The target is an OmpH family outer membrane protein from Bacteroidota.

Target sequence: MKKVFGILLFAALLFTAQDGFAQSFKTGHINRDDIIMALPDYDTAMKQYNAFGQELTNALELMQVEYNNKLDQYVKDSKTLTDLVKANKEQELADMQNRINNFQQQAQVQLQEKQAELLNPIIEKVTTAINDVAKEGGYVYIYDVRTLVYVDTVKSTDIAPLVKSKLGIKE

Starting minibinder sequence: NKFDKILARSAVRNTLAVAKAEAGDDPSDEEYREILEEVRAELLEEYSDVMSEDEFDEIFDKVTS

Folding the sequences together gives this model.
């Protein structure tokens, strides 16, 4: 009677303790930026981004050269101009400077928007591939390694090879 | 950023051109040094929010060399 009762109580204790440890989560990890930068799309996006930035820079430099030339001519001529002509040329220079300042402000905004336009489809493509690998493998969590101080590479799986395969990336 | 450097370079060039013209187009060496120091101080303050003093001084020195 006492030995049978002790065995049943011990088995009940093990059952309750086992319920407390029953949850395990299949986890993986990946460096998402490495995947993004490994895509040919990324190289194309960076070339397009740099070309767009160069177009904006060239336009700003051309506007500055035009202003500089007009200012130089005004400085040379101002001592011989009538007050009305001087006022008109000074207004032209002020209007040009305002256009330059407005262009610089808009150029910064457009460059940020261009970066997002070019990178967001790539980020979505990689995120979809990560989600597909995670679902196929029964993962609960996939962590970006850049946010982790430590990862156990035995208990957590590096899914980079599976994600690269899904995306058609060799190596 | 690259846009701020373009604006700063042109600001240095243009401010000096105007200041030299107001001084009579042929300032003495001492007058020229005074113009340089005044322009440097004014524009360094104006651009202090968008670049370091070292970056500004590099631009200023290149334009005035």
């Amino acid at each position: 009677m006492k030995k049978v009762f002790g065995i049943l109580l011990f088995a009940a204790l093990l059952f309750t303790a086992q319920d407390g440890f029953a949850q395990s989560f299949k986890t993986g990890h990946i460096n998402r930026d490495d995947i993004i930068m490994a895509l040919p799309d990324y190289d194309t996006a960076m070339k397009q981004y740099n070309a767009f930035g160069q177009e904006l820079t060239n336009a700003l430099e051309l506007m500055q050269v035009e202003y500089n030339n007009k200012l130089d001519q005004y400085v040379k001529d101002s001592k011989t101009l009538t007050d009305l002509v001087k006022a008109n040329k000074e207004q032209e220079l002020a209007d040009m400077q305002n256009r330059i300042n407005n262009f610089q402000q808009q150029a910064q905004v457009q460059l940020q928007e261009k970066q997002a336009e070019l990178l967001n489809p790539i980020i979505e493509k990689v995120t979809t591939a990560i989600n597909d690998v995670a679902k196929e493998g029964g993962y609960v969590y996939i962590y970006d390694v850049r946010t982790l101080v430590y990862v156990d590479t035995v208990k957590s799986t590096d899914i980079a090879p599976l994600v690269k395969s899904k995306l058609g990336i060799k190596e | 950023n690259k846009f701020d450097k373009i604006l700063a370079r042109s600001a240095v060039r243009n401010t000096l051109a105007v200041a030299k013209a107001e001084a009579g187009d042929d300032p003495s060496d001492e007058e020229y040094r005074e113009i340089l120091e005044e322009v440097r101080a004014e524009l360094l303050e104006e651009y202090s929010d968008v670049m370091s003093e070292d970056e500004f001084d590099e631009i200023f020195d290149k334009v005035t060399s």

All structures here are models of the target and binder together, and all binding outcomes are predictions drawn from them, not measurements.

## Design 1: A17K

A17K, in the binder's first helix, is predicted to bind better than the starting sequence. Ala17 makes no steady contact, whereas the longer lysine lies against the target's Asp72 and Val75 and forms a salt bridge with Asp72. Lysine likely suits this spot because it pairs a nonpolar stem with a positive tip. This becomes the working design.

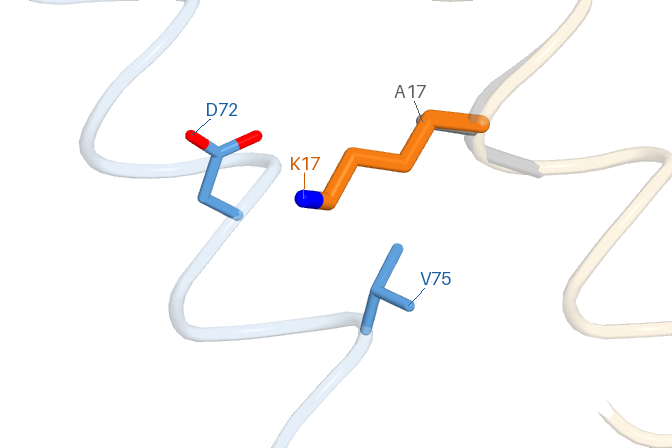
A17K beside target Asp72 and Val75, with the old side chain in gray, the new one in orange and target residues in blue. In every panel, a dashed line is a polar contact in that particular model; only those that persist from model to model count as bonds in the text.

## Design 2: F3L, S10N, D49S

With F3L, S10N and D49S, the design ranks better. In helix 1, Leu3 keeps the phenylalanine's contacts with target Leu60, Ala107 and Gln108 but gives up Leu56, Thr57, Gln104 and Leu111. Asn10, like serine, rests against target Gln64, and it adds a hydrogen bond to Asn68. Loop position 49 makes no steady contact either way, while the binder's Asn1 gains a hydrogen bond to target Gln108. This comparison cannot divide the credit, and all three mutations carry forward.

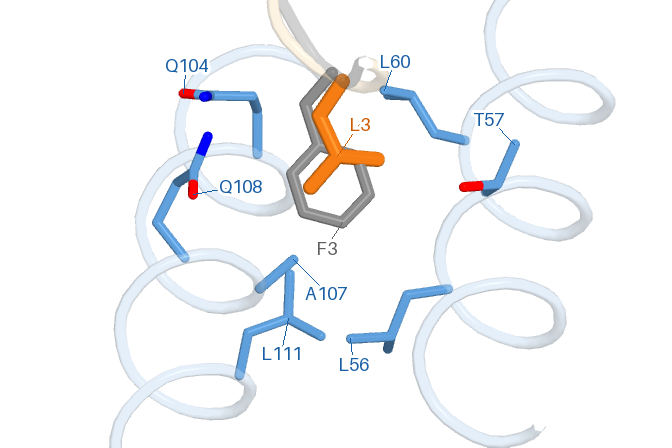
F3L among target Leu56, Thr57, Leu60, Gln104, Ala107, Gln108 and Leu111.

## Design 3: D4N

D4N leaves the ranking about the same. Both aspartate and asparagine at this helix 1 position hydrogen-bond to target Gln104, so the negative charge seems dispensable. The working design keeps Asp4.

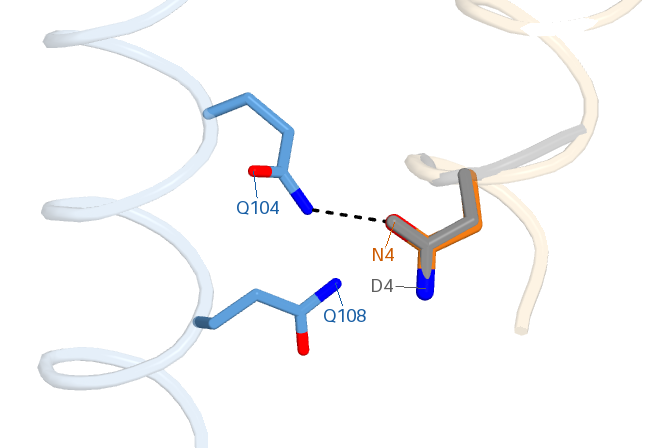
D4N near target Gln104 and Gln108.

## Design 4: R13A

R13A is predicted to destabilize the complex greatly. Arg13, in helix 1, lies against target Asn68 and forms a salt bridge with Asp72. Alanine has neither the reach nor the charge for this, and the variant cannot be placed reliably on the target. Arg13 appears to be an anchor, and it stays.

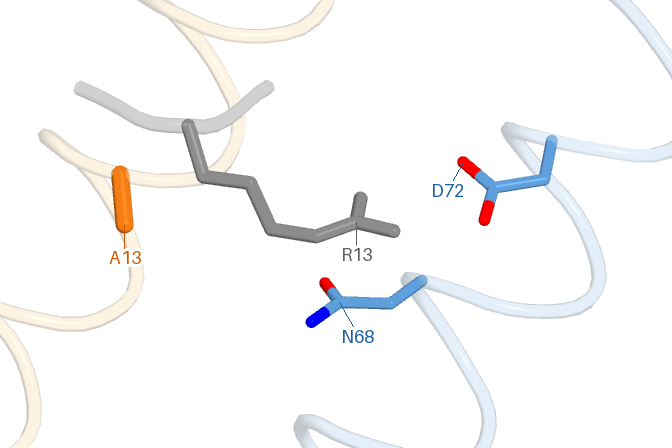
R13A, laid onto the earlier design's pose, near target Asn68 and Asp72.

## Design 5: D4N, R40Y, D57N

Together, D4N, R40Y and D57N make no real difference to the prediction. Asn4 again preserves the hydrogen bond to target Gln104. Binder positions 40 and 57, in helices 2 and 3, have no steady target contact before or after, which fits the unchanged result. None is adopted.

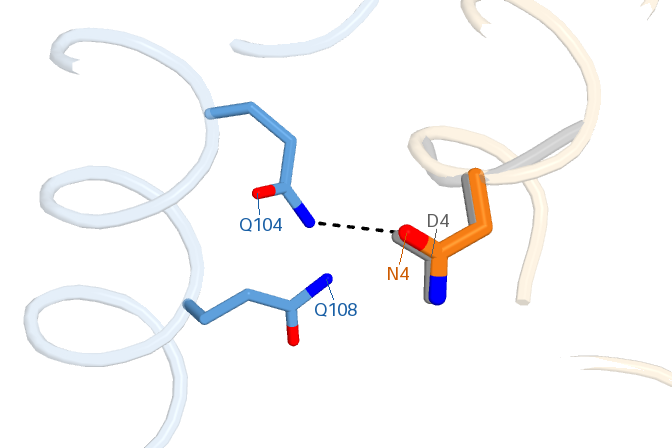
D4N with target Gln104 and Gln108.

## Design 6: D4S, R13K, K17R

The combination of D4S, R13K and K17R ranks far worse and is set aside. Its placement is uncertain, so only the old contacts can guide us. Serine may be too short for Asp4's hydrogen bond to target Gln104. The other two mutations keep the positive charges facing target Asp72 but change their reach and shape, suggesting that charge alone may not suffice.

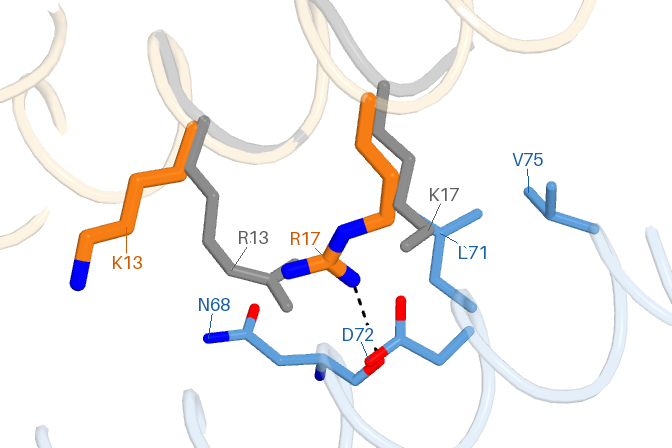
K17R and R13K near target Asn68, Leu71, Asp72 and Val75.

## Design 7: I6P, R9S, S28D

I6P, R9S and S28D come out far behind in the prediction. In the working design, Ile6 sits against target Leu60 and Glu61, Arg9 only grazes Glu61, and loop residue Ser28 has no steady contact. The variant yields no trustworthy pose and is dropped. Proline is a plausible culprit, since it lacks the backbone NH that helix 1 would need here, but it is not tested alone.

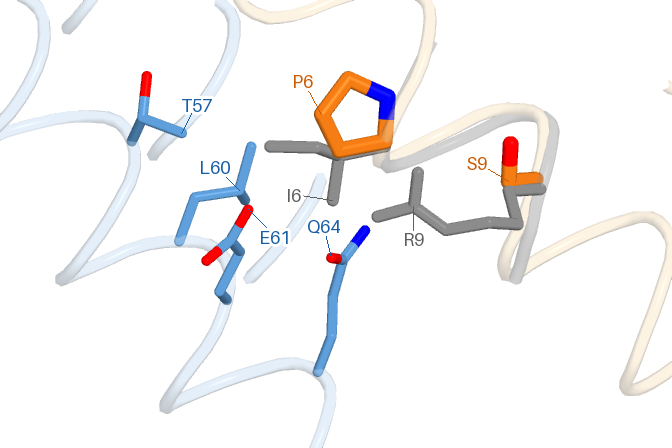
I6P and R9S near target Thr57, Leu60, Glu61 and Gln64.

## Design 8: K2S, N14F, A21K

A design carrying K2S, N14F and A21K, all in helix 1, is predicted to bind much worse. Lys2 had hydrogen-bonded to target Gln54 and touched Thr57, while Ala21 had only brushed Val75. Asn14 had nestled against target Tyr67 and Leu71 while hydrogen-bonding to Asn68. Phenylalanine cannot make that bond and may crowd the site, though no dependable model confirms this. The working design stands.

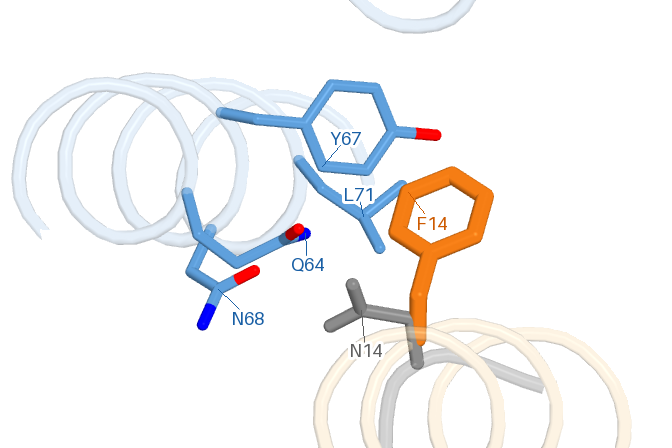
N14F, laid onto the earlier design's pose, near target Gln64, Tyr67, Asn68 and Leu71.

## Design 9: L3A, D4H, L7R

L3A, D4H and L7R rank far worse as a set and are discarded. Leu3 and Leu7, a helical turn apart, both cover target Leu60, and Asp4 and Leu7 contact Gln104. The new arrangement is unresolved, but shrinking one leucine and replacing the other with a charged residue probably leaves Leu60 without good nonpolar partners.

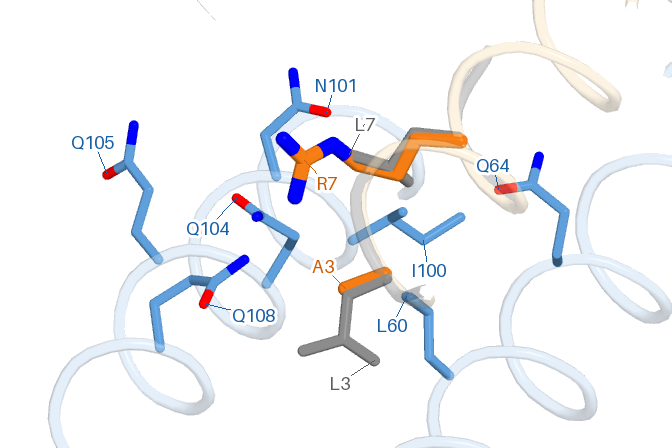
L7R and L3A, laid onto the earlier design's pose, near target Leu60, Ile100, Asn101, Gln104 and Gln108.

## Design 10: L3Q, L7P, V18I

The prediction puts L3Q, L7P and V18I far behind, and none is kept. Again both leucines over target Leu60 are lost, now to a polar amide and a helix-disrupting proline. Replacing Val18, which contacts target Leu71 farther along helix 1, with isoleucine is chemically milder, but without a credible pose its effect is unknown.

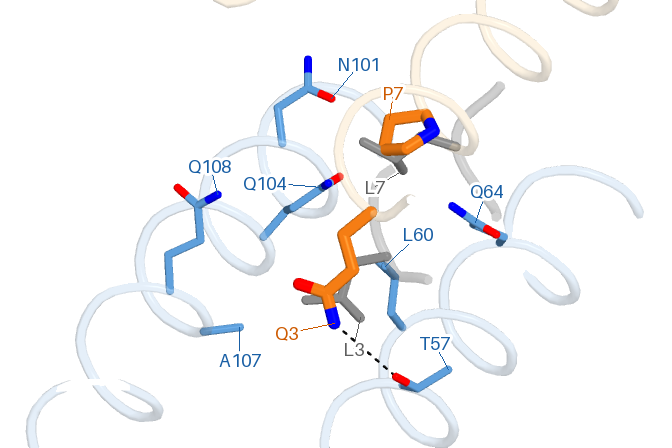
L3Q and L7P near target Thr57, Leu60, Gln104, Ala107 and Gln108.

## Design 11: N1Q, I6R, L7Y

N1Q, I6R and L7Y are predicted to destabilize the complex severely. The binder's terminal Asn1 had hydrogen-bonded to target Gln108, and Ile6 and Leu7 had shared Leu60. Arginine might seem a match for nearby target Glu61, but it and tyrosine bring bulk and polarity to a nonpolar contact. No reliable pose emerges to test that explanation, and the mutations are dropped.

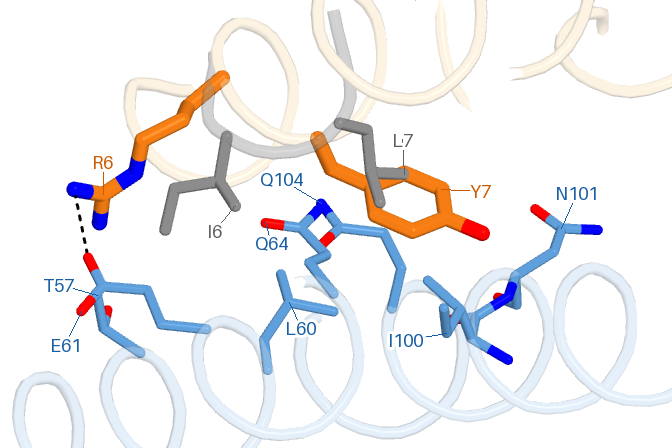
L7Y and I6R near target Thr57, Leu60, Glu61, Gln64, Ile100 and Gln104.

## Design 12: D4N, L7M, Y47F

D4N, L7M and Y47F come out ahead in the prediction. Met7 retains the leucine's contacts with target Leu60 and Gln104 and extends to Ile100 and Asn101. Asn4 now hydrogen-bonds to target Gln108 as well as Gln104, and the binder's Ile6 picks up target Thr57. Position 47, in helix 2, still has no steady contact.

Since D4N was neutral alone, the flexible, nonpolar methionine is an appealing explanation, although Y47F or the combination could matter. All three enter the working design.

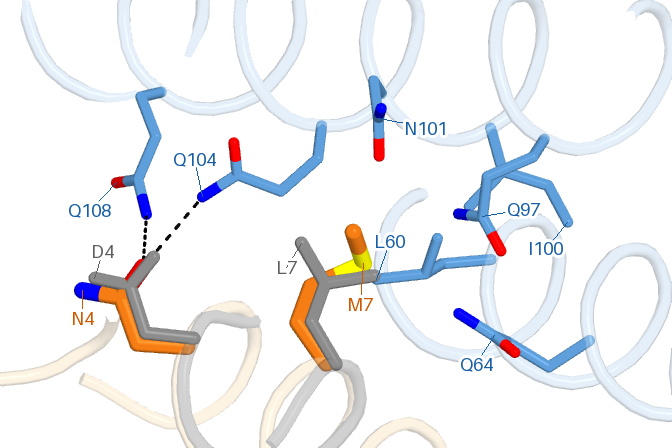
L7M and D4N near target Leu60, Ile100, Asn101, Gln104 and Gln108.

## Design 13: K2R, L3F, N14R

With K2R, L3F and N14R, the design ranks far worse. Locally, each mutation adds contacts: Arg2 reaches target Gly53, Phe3 spreads onto Leu56, Gln104 and Leu111, and Arg14 gains hydrogen bonds to Gln64 and Gln97. The binder's Lys17 also meets target Leu71.

However, the binder's Arg13 loses both its contact with target Asn68 and its salt bridge to Asp72. Given the R13A result, that loss may outweigh the gains. The working design is unchanged.

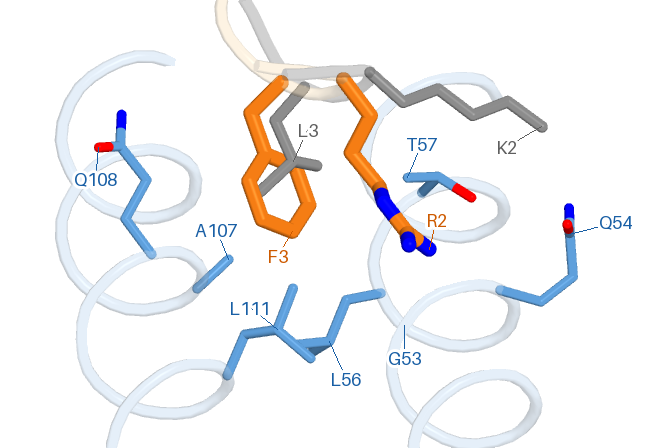
L3F and K2R near target Gly53, Leu56, Thr57, Ala107, Gln108 and Leu111.

## Design 14: L3R

L3R alone is predicted to bind far worse. In the working design, Leu3 fits against target Thr57, Leu60, Ala107 and Gln108. Arginine likely pays a price for bringing charge into this uncharged patch, and the model no longer settles on a clear pose. Leu3 stays.

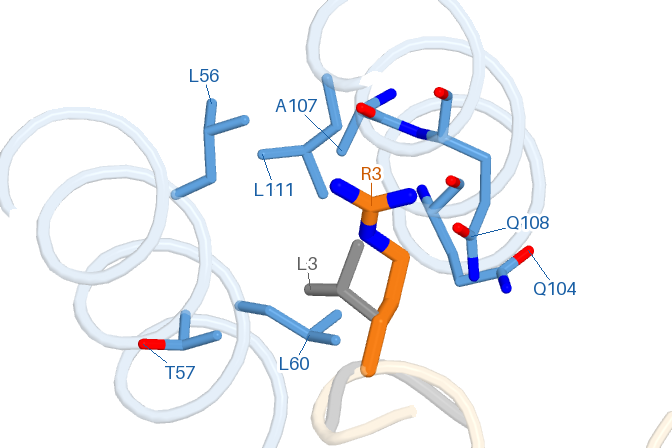
L3R, laid onto the earlier design's pose, among target Leu56, Thr57, Leu60, Ala107, Gln108 and Leu111.

## Design 15: N10S

Restoring the starting serine with N10S ranks worse. Ser10 still touches target Gln64 and hydrogen-bonds to it, but the asparagine's bond to Asn68 is gone. The longer amide seems better at spanning both target residues, which suggests that S10N contributed to the gain in design 2. Asn10 is retained.

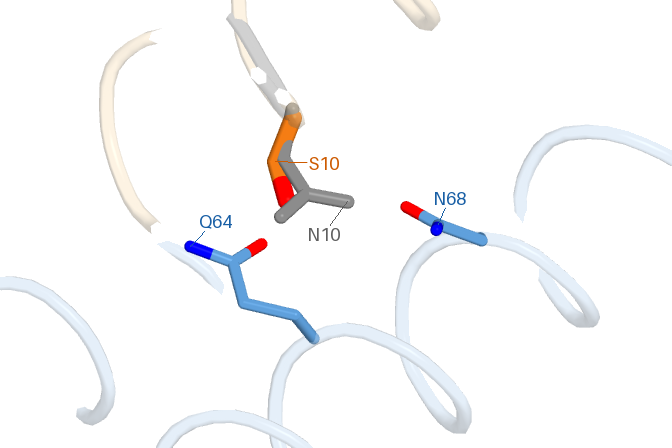
N10S beside target Gln64 and Asn68.

## Design 16: I6V, N14R, A21T

I6V, N14R and A21T fall far behind in the prediction and are not adopted. Valine shortens a side chain that contacts target Thr57, Leu60 and Glu61, while threonine alters the fringe near Val75. Arginine again displaces the compact Asn14 beside target Tyr67, Asn68 and Leu71. N14R is shared with design 13 and is therefore suspect, but it is never isolated, and this pose is too uncertain to interpret.

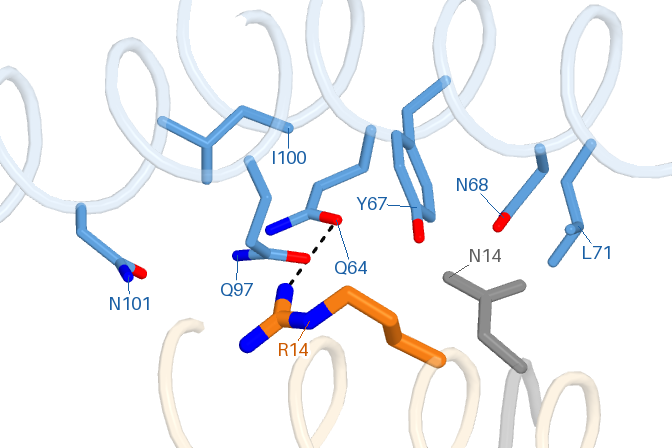
N14R near target Gln64, Tyr67, Asn68, Leu71 and Gln97.

## Design 17: R13Q, V18I, A21V

R13Q, V18I and A21V are predicted to bind much worse. Ile18 keeps the contact with target Leu71, Val21 settles against Val75, and Lys17 also reaches Leu71. Neutral Gln13, though, hardly meets target Asn68 and cannot form the salt bridge to Asp72. The added nonpolar contact apparently fails to make up for that loss, and the working design remains.

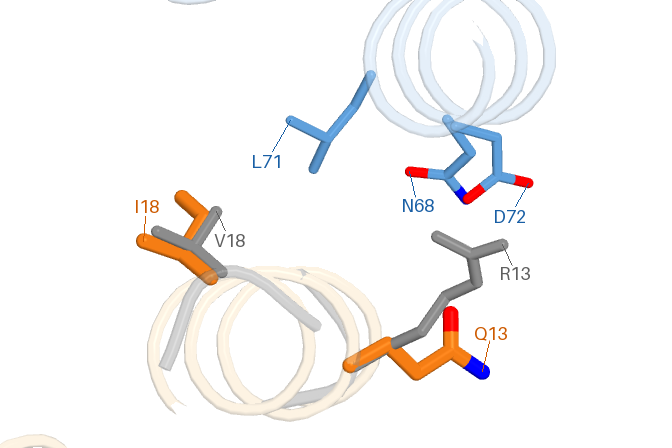
R13Q and V18I near target Asn68, Leu71 and Asp72.

## Design 18: L3I, I6A, R13A

L3I, I6A and R13A rank far worse and are left behind. Ile3 trades target Ala107 and Gln108 for Leu56 and Gln104. Ala6 gives up the isoleucine's packing for a backbone hydrogen bond to target Gln64, and Ala13 has no steady contact.

Elsewhere, the binder's Asn14 loses target Tyr67 and Val18 loses Leu71, while Lys2 gains Gln54 and Lys17 gains Leu71. R13A was very costly alone, so this result says little about the other mutations.

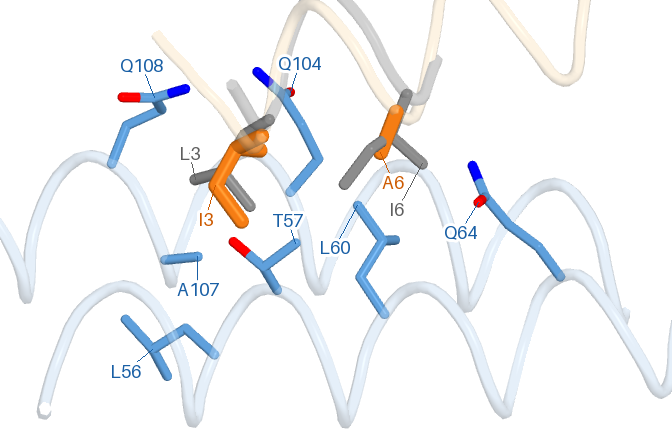
L3I and I6A near target Leu56, Thr57, Leu60, Gln64, Gln104, Ala107 and Gln108.

## Design 19: K2Y, I6Y, N14L

K2Y, I6Y and N14L are predicted to destabilize the complex strongly. The tyrosines put large rings where Lys2 and Ile6 met target Thr57, and Leu14 cannot supply the hydrogen bond to target Asn68. Crowding or the missing bond could be responsible, but the variant has no convincing pose, and it is not kept.

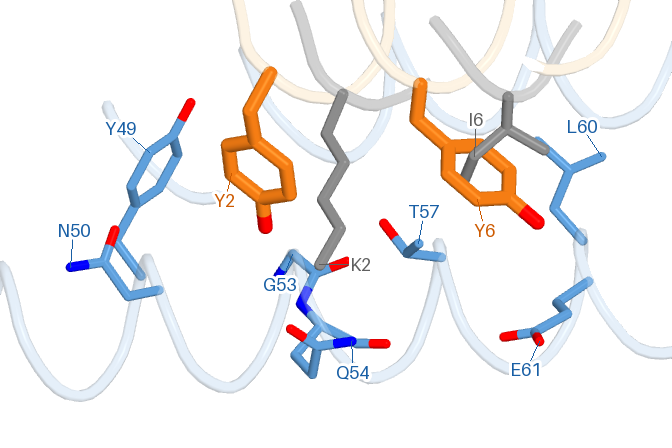
I6Y and K2Y near target Gly53, Gln54, Thr57, Leu60 and Glu61.

## What the predictions favor

The best overall is design 12, which carries F3L, D4N, L7M, S10N, A17K, Y47F and D49S. It ranks far better than the start, with a confidently modeled interface.

Final sequence: NKLNKIMARNAVRNTLKVAKAEAGDDPSDEEYREILEEVRAELLEEFSSVMSEDEFDEIFDKVTS

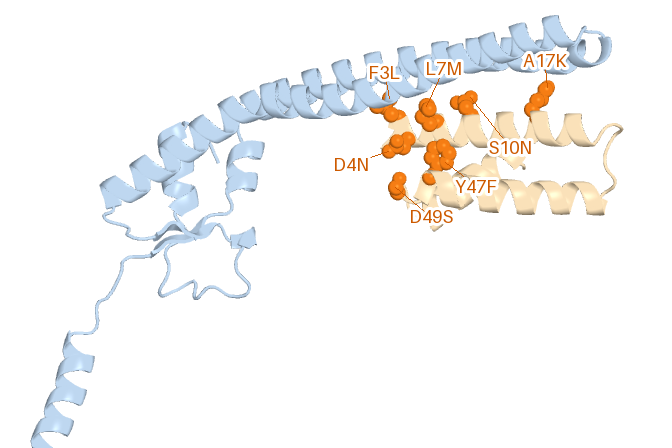
The final complex, with the target in pale blue, the binder in pale orange and side chains that differ from the start as orange spheres.

The predictions favor a binder whose first helix matches the changing chemistry along the target's helices. At one end, nonpolar Leu3, Ile6 and Met7 gather around target Leu60, with Met7 reaching Ile100. Beside them, the binder's Asn1 and Asn4 bond to target Gln108, and Lys2 touches Thr57. Position 4, facing target Gln104, accepts aspartate or asparagine.

In the middle, the preference is for compact amides, Asn10 and Asn14, hydrogen-bonded to target Asn68. At the far end, Arg13 and Lys17 form salt bridges with target Asp72, while Val18 covers Leu71.

Single mutations give the firmest guidance: keep arginine at binder position 13, prefer lysine to alanine at 17 and asparagine to serine at 10, and avoid arginine at 3. More tentatively, since they appear only in combinations, the predictions disfavor proline in helix 1, bulky or charged replacements at 6 and 7, and larger side chains at 14. Added contacts do not compensate in any design that loses the salt bridge from the binder's Arg13 to the target's Asp72.